# Binder substitutions at a loop-rich face of a Nudix hydrolase domain

The target is a Nudix hydrolase domain-containing protein from the Terrabacteria group, possibly one domain of a longer chain. Nudix hydrolases typically cleave nucleoside diphosphates linked to another chemical group.

Target sequence: MTRDFTVAVFVVLADHVVLHRHRKLGLWLPPGGHIEPNELPDEAARREVLEETGLAIELTGAPGQPRDHPGQPRQLVRPEGIQLEEIGPDHQHIDLIYLARPLAVSANEPLPALAEGMRWVSRDGLDALELSEEVADWCRHAIDSLAVDR

The site combines a helical stretch (L50, E51, T53), the strand residue E58 and several loops: R23, G54 to A56, L103 to S106, E109, and P112 to E116. Much of it is small or greasy, with acidic residues E51, E58, E109 and E116 around it.

The binder is a 92-residue minibinder that meets this site with two helices.

Starting sequence: MRRGGLTRAEREERLRRLQRTHLAIQMYLEAIEENMEELEELIERAFRTGSREDFEEVREQVFRIRILLANLRRALRRLERLVVEEIRRAQQ

Predicted structure:
Amino acid sequence: MTRDFTVAVFVVLADHVVLHRHRKLGLWLPPGGHIEPNELPDEAARREVLEETGLAIELTGAPGQPRDHPGQPRQLVRPEGIQLEEIGPDHQHIDLIYLARPLAVSANEPLPALAEGMRWVSRDGLDALELSEEVADWCRHAIDSLAVDR
Amino acid sequence: MRRGGLTRAEREERLRRLQRTHLAIQMYLEAIEENMEELEELIERAFRTGSREDFEEVREQVFRIRILLANLRRALRRLERLVVEEIRRAQQ
Repeated sequence: MTRDFTVAVFVVLADHVVLHRHRKLGLWLPPGGHIEPNELPDEAARREVLEETGLAIELTGAPGQPRDHPGQPRQLVRPEGIQLEEIGPDHQHIDLIYLARPLAVSANEPLPALAEGMRWVSRDGLDALELSEEVADWCRHAIDSLAVDR
Repeated sequence: MRRGGLTRAEREERLRRLQRTHLAIQMYLEAIEENMEELEELIERAFRTGSREDFEEVREQVFRIRILLANLRRALRRLERLVVEEIRRAQQ
């Protein structure tokens, strides 16, 4: 039995979320991937999204404590959820779920272009896609959580 | 002469907007540089092998760089707009 730490990031603008279709499985998934050695979860989330979608993002979670204390541990962004995912008979992912918004883009602007294979999917459009119940629930949660005007 | 927490909060929010826009620009520039270095290696490999699959990787990398450039351009236009607003405030 082996386990890897991974991130999954629900990137939201207006009522849309970024998804891609897994060619082998046919399921639609958020961007994400493995946390690399010595990489912070926040760093992995930003890196994976930038690499996969072409978007720079800001994670929206709160810190675990409201402020840092000089010379003491730094607060990271709290994941929206942490899940154990079965990948194979001998392998699992500990998946840290993040919500995010694109940097330097307002909700009233056109949706930014995405790298090949990535799509903006509206809340209403989710029903037409091959999604697991878990991913669909996260998408709706992310859109609803981040729909408030900033 | 103005006073109050609202004026201070407004200035702080304007500064954060500029800082986040500048950060996005930095991230896109760094990503473009990294992707250009990888593109060099991909091109060399594709010409060495001549394989369709390797040239398809080159095309995909070029497209990724084009997306990063589009997002960089958007961020730069936003930065300019924010700065013009600050120039107008400074003239008052």

In helix 1 of the starting design, R20 forms a salt bridge with target E58, while L23 and A24 rest on L103. M27, Y28 and A31 cover the area around L50. In helix 2, F63, I67 and L68 face the loops, N71 hydrogen-bonds to the backbone of G54, and R78 and R81 pair with E109. No laboratory measurement stands behind this account: structures and outcomes alike are computed.

Each candidate is compared with the current lead, which at first is the starting design.

## 1. Candidate 1: Y28I and F63W

Two substitutions are made together. In helix 1, Y28 lies against target L50, L55 and A56 and hydrogen-bonds to the backbone of A56. In helix 2, F63 touches A115 and E116.

The pair is predicted to impair binding severely, so the current lead stays. The model no longer places the binder reliably, and no new contacts can be read. Isoleucine cannot supply tyrosine's hydrogen bond, which may contribute, but the two effects cannot be separated.

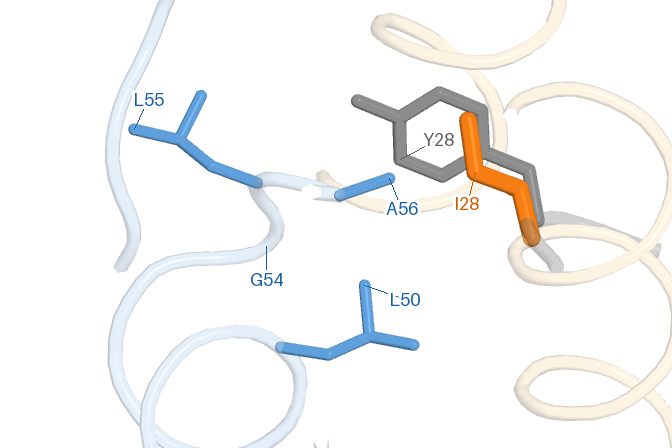
Y28I, with the old side chain in gray, the new one in orange and target residues L50, G54, L55 and A56 in blue. These views use one predicted model apiece and draw its polar contacts as dashes; some don't hold up in repeat predictions, and the text doesn't count them.

## 2. Candidate 2: E60D

E60, in helix 2, sits near target E116, a pairing of two negative charges.

E60D is predicted to impair binding, and the lead is unchanged. D60 is still an acid beside E116, so the substitution does nothing to relieve the likely repulsion. Nearby, R59 loses its salt bridge with E116, whereas R64 gains a hydrogen bond to the backbone of E51 and R74 a salt bridge with E109. These mixed changes do not fully explain the result.

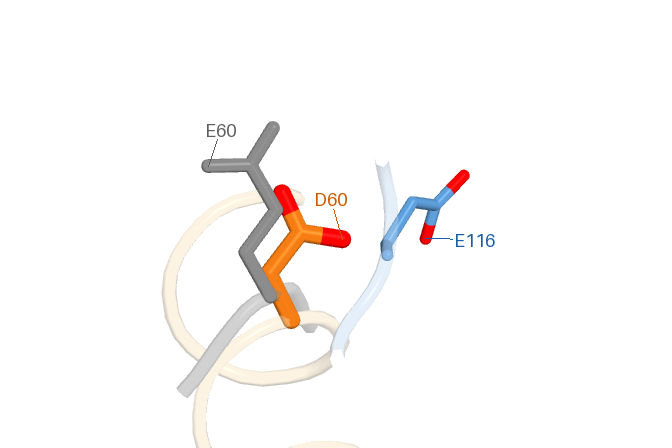
E60D beside target residue E116.

## 3. Candidate 3: A75P

A75, in helix 2, only grazes target A104.

With proline here, binding is predicted to be impaired, and the lead is kept. P75 has no lasting contact with the target. T21 loses its contact with A104 and R74 leaves P112, although R74 now pairs with E109 and hydrogen-bonds to the backbone of P110, and N71 does so to the backbone of A113. Proline fits poorly within a helix, so a disturbed helix 2 is a plausible cause.

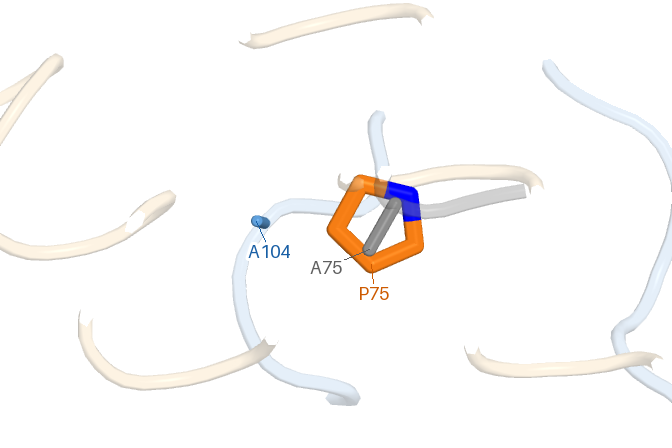
A75P and target residue A104.

## 4. Candidate 4: R81I

R81, towards the end of helix 2, forms a salt bridge with target E109.

The substitution is predicted to leave binding about the same, and it is not adopted. I81 makes no steady contact. The salt bridge between R59 and E116 also disappears, as does R78's hydrogen bond to S106. R78 still pairs with E109, which may be why losing the charge at position 81 costs so little.

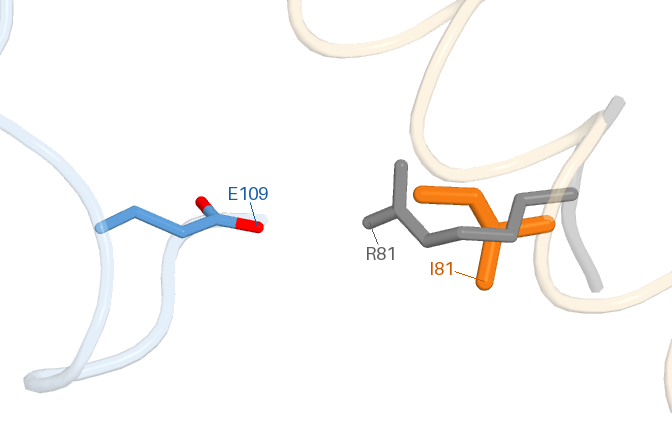
R81I and target residue E109.

## 5. Candidate 5: R78Y

R78, in helix 2, lies over target A104, hydrogen-bonds to S106 and forms a salt bridge with E109.

R78Y is predicted to improve binding and becomes the current lead. Y78 keeps the contact with A104 and adds one with V105. R81 now hydrogen-bonds to S106, while in helix 1 T21 and L23 lose their contacts with A104 and L103. An aromatic ring probably suits the nonpolar surface of A104 and V105 better than a charged side chain does.

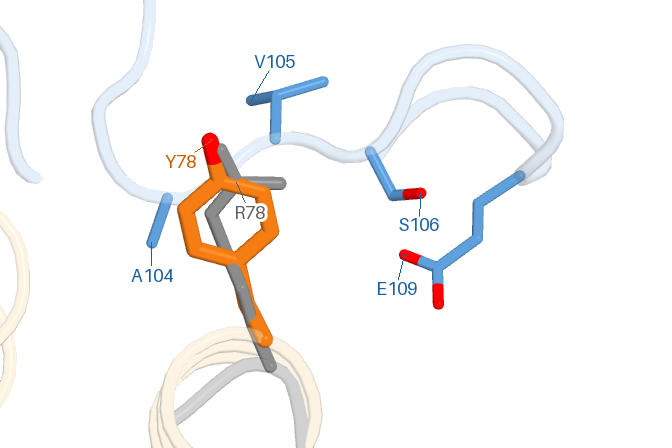
R78Y among target residues A104, V105, S106 and E109.

## 6. Candidate 6: Y28D

This candidate returns to Y28 in helix 1, which still covers target L50, L55 and A56 and hydrogen-bonds to the backbone of A56.

Y28D is predicted to impair binding severely, leaving the R78Y design as the lead. The binder again has no dependable placement, so there are no new contacts to describe. A small, negatively charged side chain is likely a poor replacement for an aromatic one against such greasy neighbors.

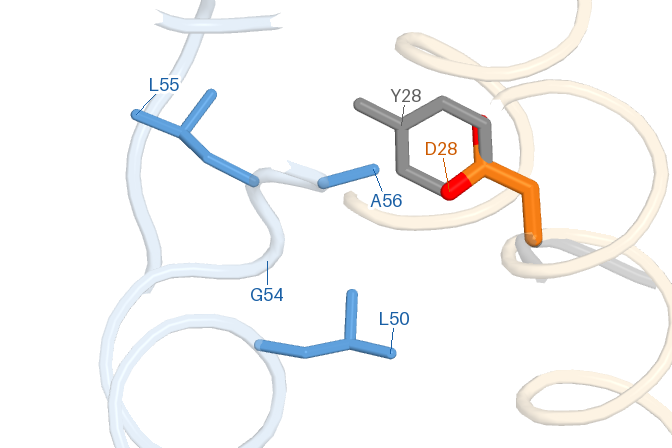
Y28D and target residues L50, G54, L55 and A56.

## 7. Candidate 7: E60R and R64L

Both substitutions are in helix 2. E60 places its negative charge near that of target E116, and R64 just reaches E51.

Together they are predicted to improve binding, and both are carried forward with R78Y. R60 now rests against E116, though it also comes near the positive charge of target R23. L64 lightly touches L50, E51, G54 and A115. Removing the clash of like charges at E116 may help, as may a greasy side chain at position 64; the pair does not show which matters more.

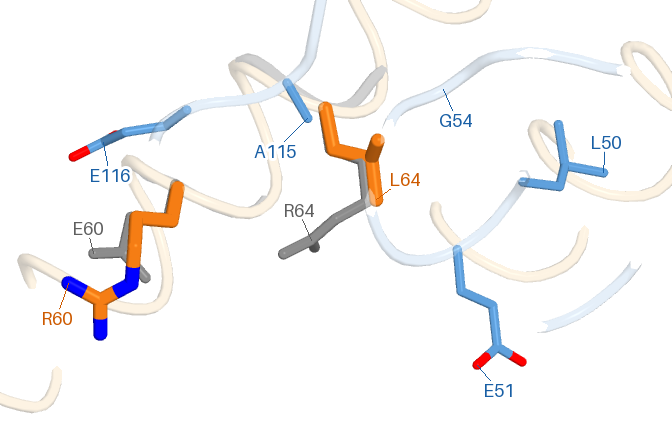
E60R and R64L near target residues L50, E51, G54, A115 and E116.

## 8. Candidate 8: I67F

I67, in the middle of helix 2, presses on target A113 and L114.

Enlarging it to phenylalanine is predicted to impair binding severely, and the lead does not change. No reliable placement remains from which to read contacts. The likeliest reason is size: the ring may be too bulky for the space facing A113 and L114.

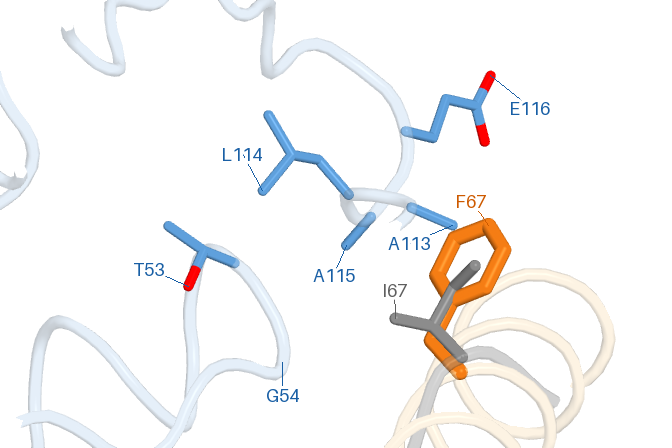
I67F and the surrounding target residues T53, G54, A113, L114, A115 and E116.

## 9. Candidate 9: F63S and I67A

Two helix 2 side chains are made smaller at once. F63 touches target A115 and E116, and I67 touches A113 and L114.

The pair is predicted to improve binding, and both substitutions join the current lead. S63 hydrogen-bonds to the backbone of E116 and stays against that residue, while A67 meets L114 and A115. L64 settles more firmly on E51 and A115, and N71 gains a hydrogen bond to the backbone of A113, though R60 leaves E116. Smaller side chains may let helix 2 fit the loop more closely, but the share of each substitution is unknown.

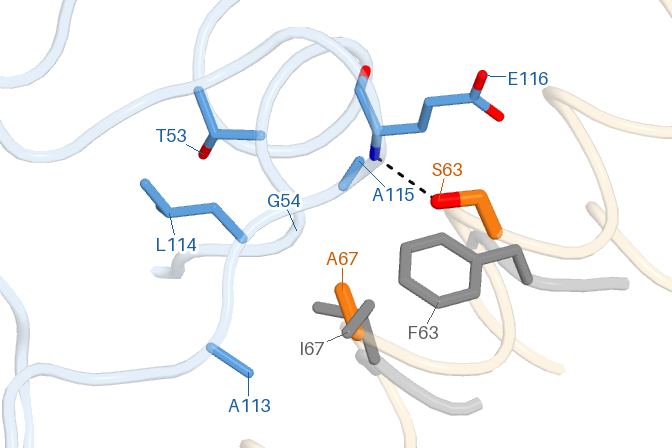
F63S and I67A near target residues T53, G54, A113, L114, A115 and E116.

## 10. Candidate 10: R66K

R66 is in helix 2 and has no steady contact with the target.

R66K is predicted to make almost no difference to binding, and the lead stands. K66 does not reach the target either. The exchange also preserves the positive charge, so a neutral result is unsurprising.

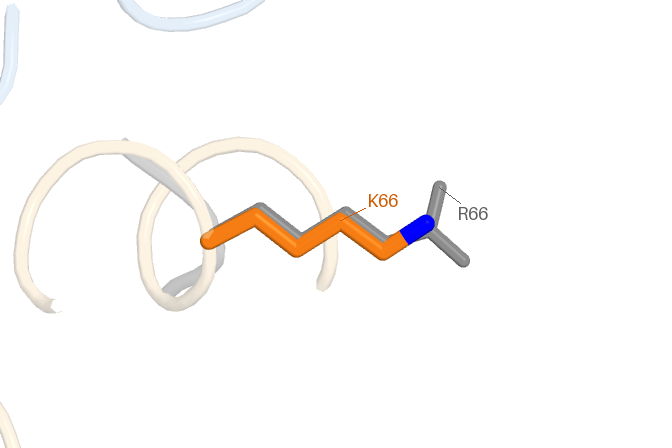
R66K, with no target residue close enough to be drawn.

## 11. Candidate 11: R3T and E38R

R3 lies in the loop before helix 1, and E38 lies in helix 1. Neither has a steady contact with the target.

The two substitutions are predicted to leave binding essentially unchanged, and neither is adopted. T3 and R38 also stay clear of the target, which likely explains why even a reversed charge at position 38 has little effect.

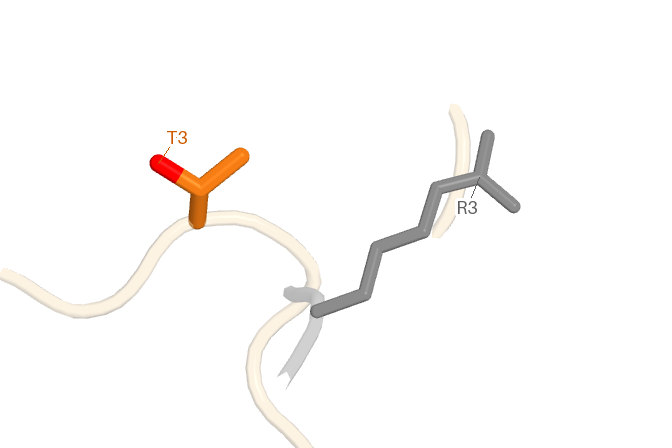
R3T, with the old binder laid onto the new pose and no target residue close enough to be drawn.

## 12. Candidate 12: R14N and F47I

Both positions are in helix 1, R14 near its start and F47 near its end, and neither side chain contacts the target steadily.

Predicted binding is about level with the lead, which is retained. N14 and I47 make no steady contacts, so the interface offers no reason to expect a shift.

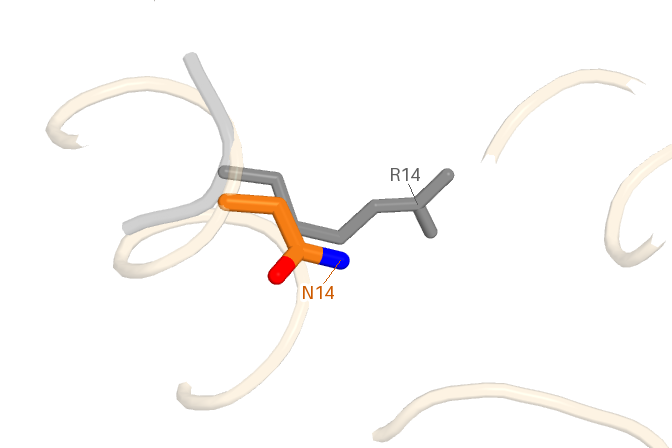
R14N, with no target residue close enough to be drawn.

## 13. Candidate 13: M27K and R60Q

In helix 1, M27 lies on target A56. In helix 2, R60 is near target R23, positive beside positive.

This pair is predicted to have no clear effect on binding, and the lead keeps M27 and R60. K27 merely skims L50, and Q60 has no steady contact. Losing the methionine's greasy contact may be offset by relief of the like charges near R23, but the combined result cannot confirm that.

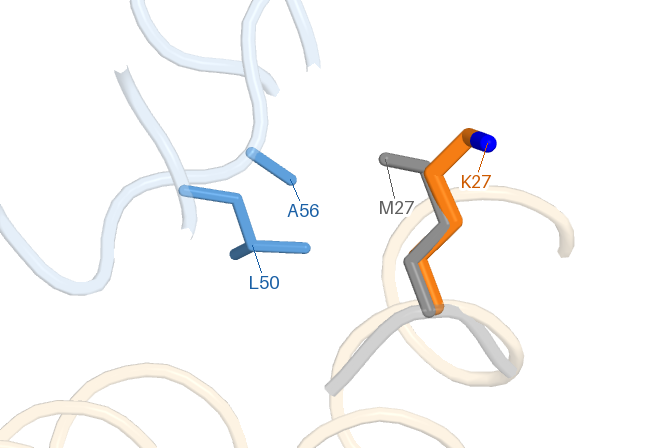
M27K and target residues L50 and A56.

## 14. Candidate 14: T21A and V58A

T21, in helix 1, lightly touches target A104. V58, in helix 2, has no steady target contact.

Trimming both is predicted to leave binding much as it was, and the lead is not replaced. A21 keeps the faint touch on A104, A58 remains out of contact, and L23 regains its place on L103. With so little contact at either position beforehand, there was probably little to lose.

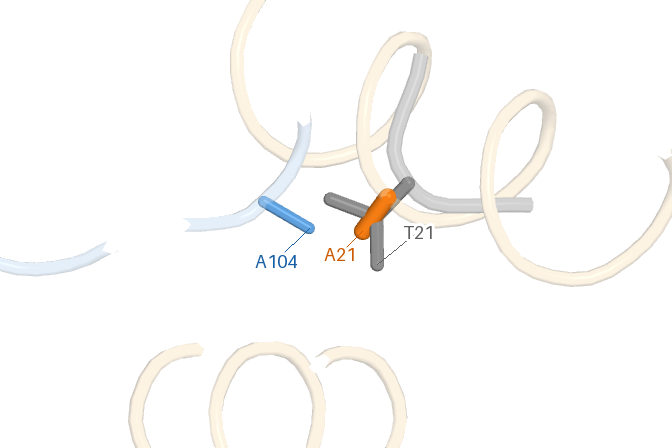
T21A and target residue A104.

## 15. Candidate 15: R81E and V83I

Both positions are near the end of helix 2. R81 forms a salt bridge with target E109, while V83 has no steady contact.

The pair is predicted to bind about as well as the lead, and is not adopted. E81 hydrogen-bonds to S106 but brings a negative charge near E109; I83 remains out of contact. The new hydrogen bond may compensate for the lost salt bridge.

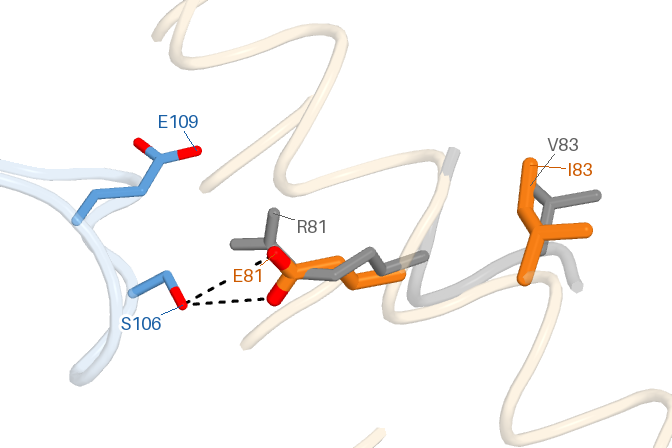
R81E and V83I near target residues S106 and E109.

## The final design

The best design is candidate 9, which carries R78Y, E60R, R64L, F63S and I67A. It is predicted to bind far better than the starting design.

Final sequence: MRRGGLTRAEREERLRRLQRTHLAIQMYLEAIEENMEELEELIERAFRTGSREDFEEVRRQVSLIRALLANLRRALRYLERLVVEEIRRAQQ

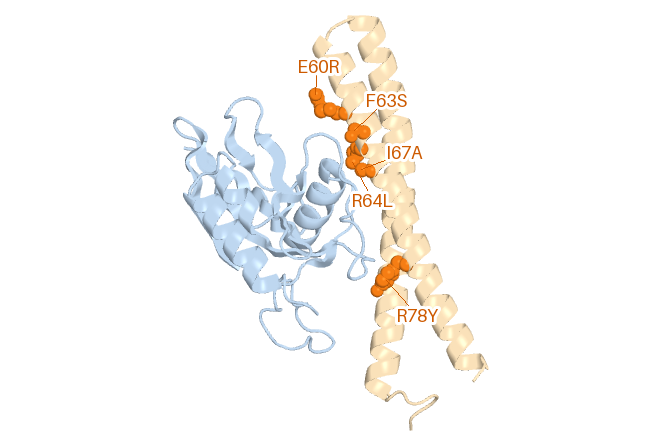
The whole final complex, with the target in pale blue, the binder in pale orange and the side chains that differ from the start as orange spheres.

## What this target wants from a binder

The predictions favor a tyrosine at position 28, set against L50, L55 and A56. Aspartate fails there on its own, and isoleucine fails alongside F63W. They also favor an aromatic side chain at 78, over A104 and V105.

Where helix 2 meets the loop from A113 to E116, compact side chains look best. Phenylalanine at 67 is strongly disfavored, while alanine there does well together with serine at 63. Leucine at 64 and a residue other than an acid at 60 also look favorable, though their gain was seen only as a pair. Near E116, an acid is best avoided.

Position 81 appears tolerant: arginine, isoleucine and glutamate score alike in the contexts tried, the last alongside V83I. Proline at 75 is best avoided. R20, facing E58, and N71, bonding to the loop backbones, hold polar contacts in the final model, but neither was varied, so their importance remains untested. Substitutions at positions away from the target change little in these predictions, so effort is better spent on the residues that face it.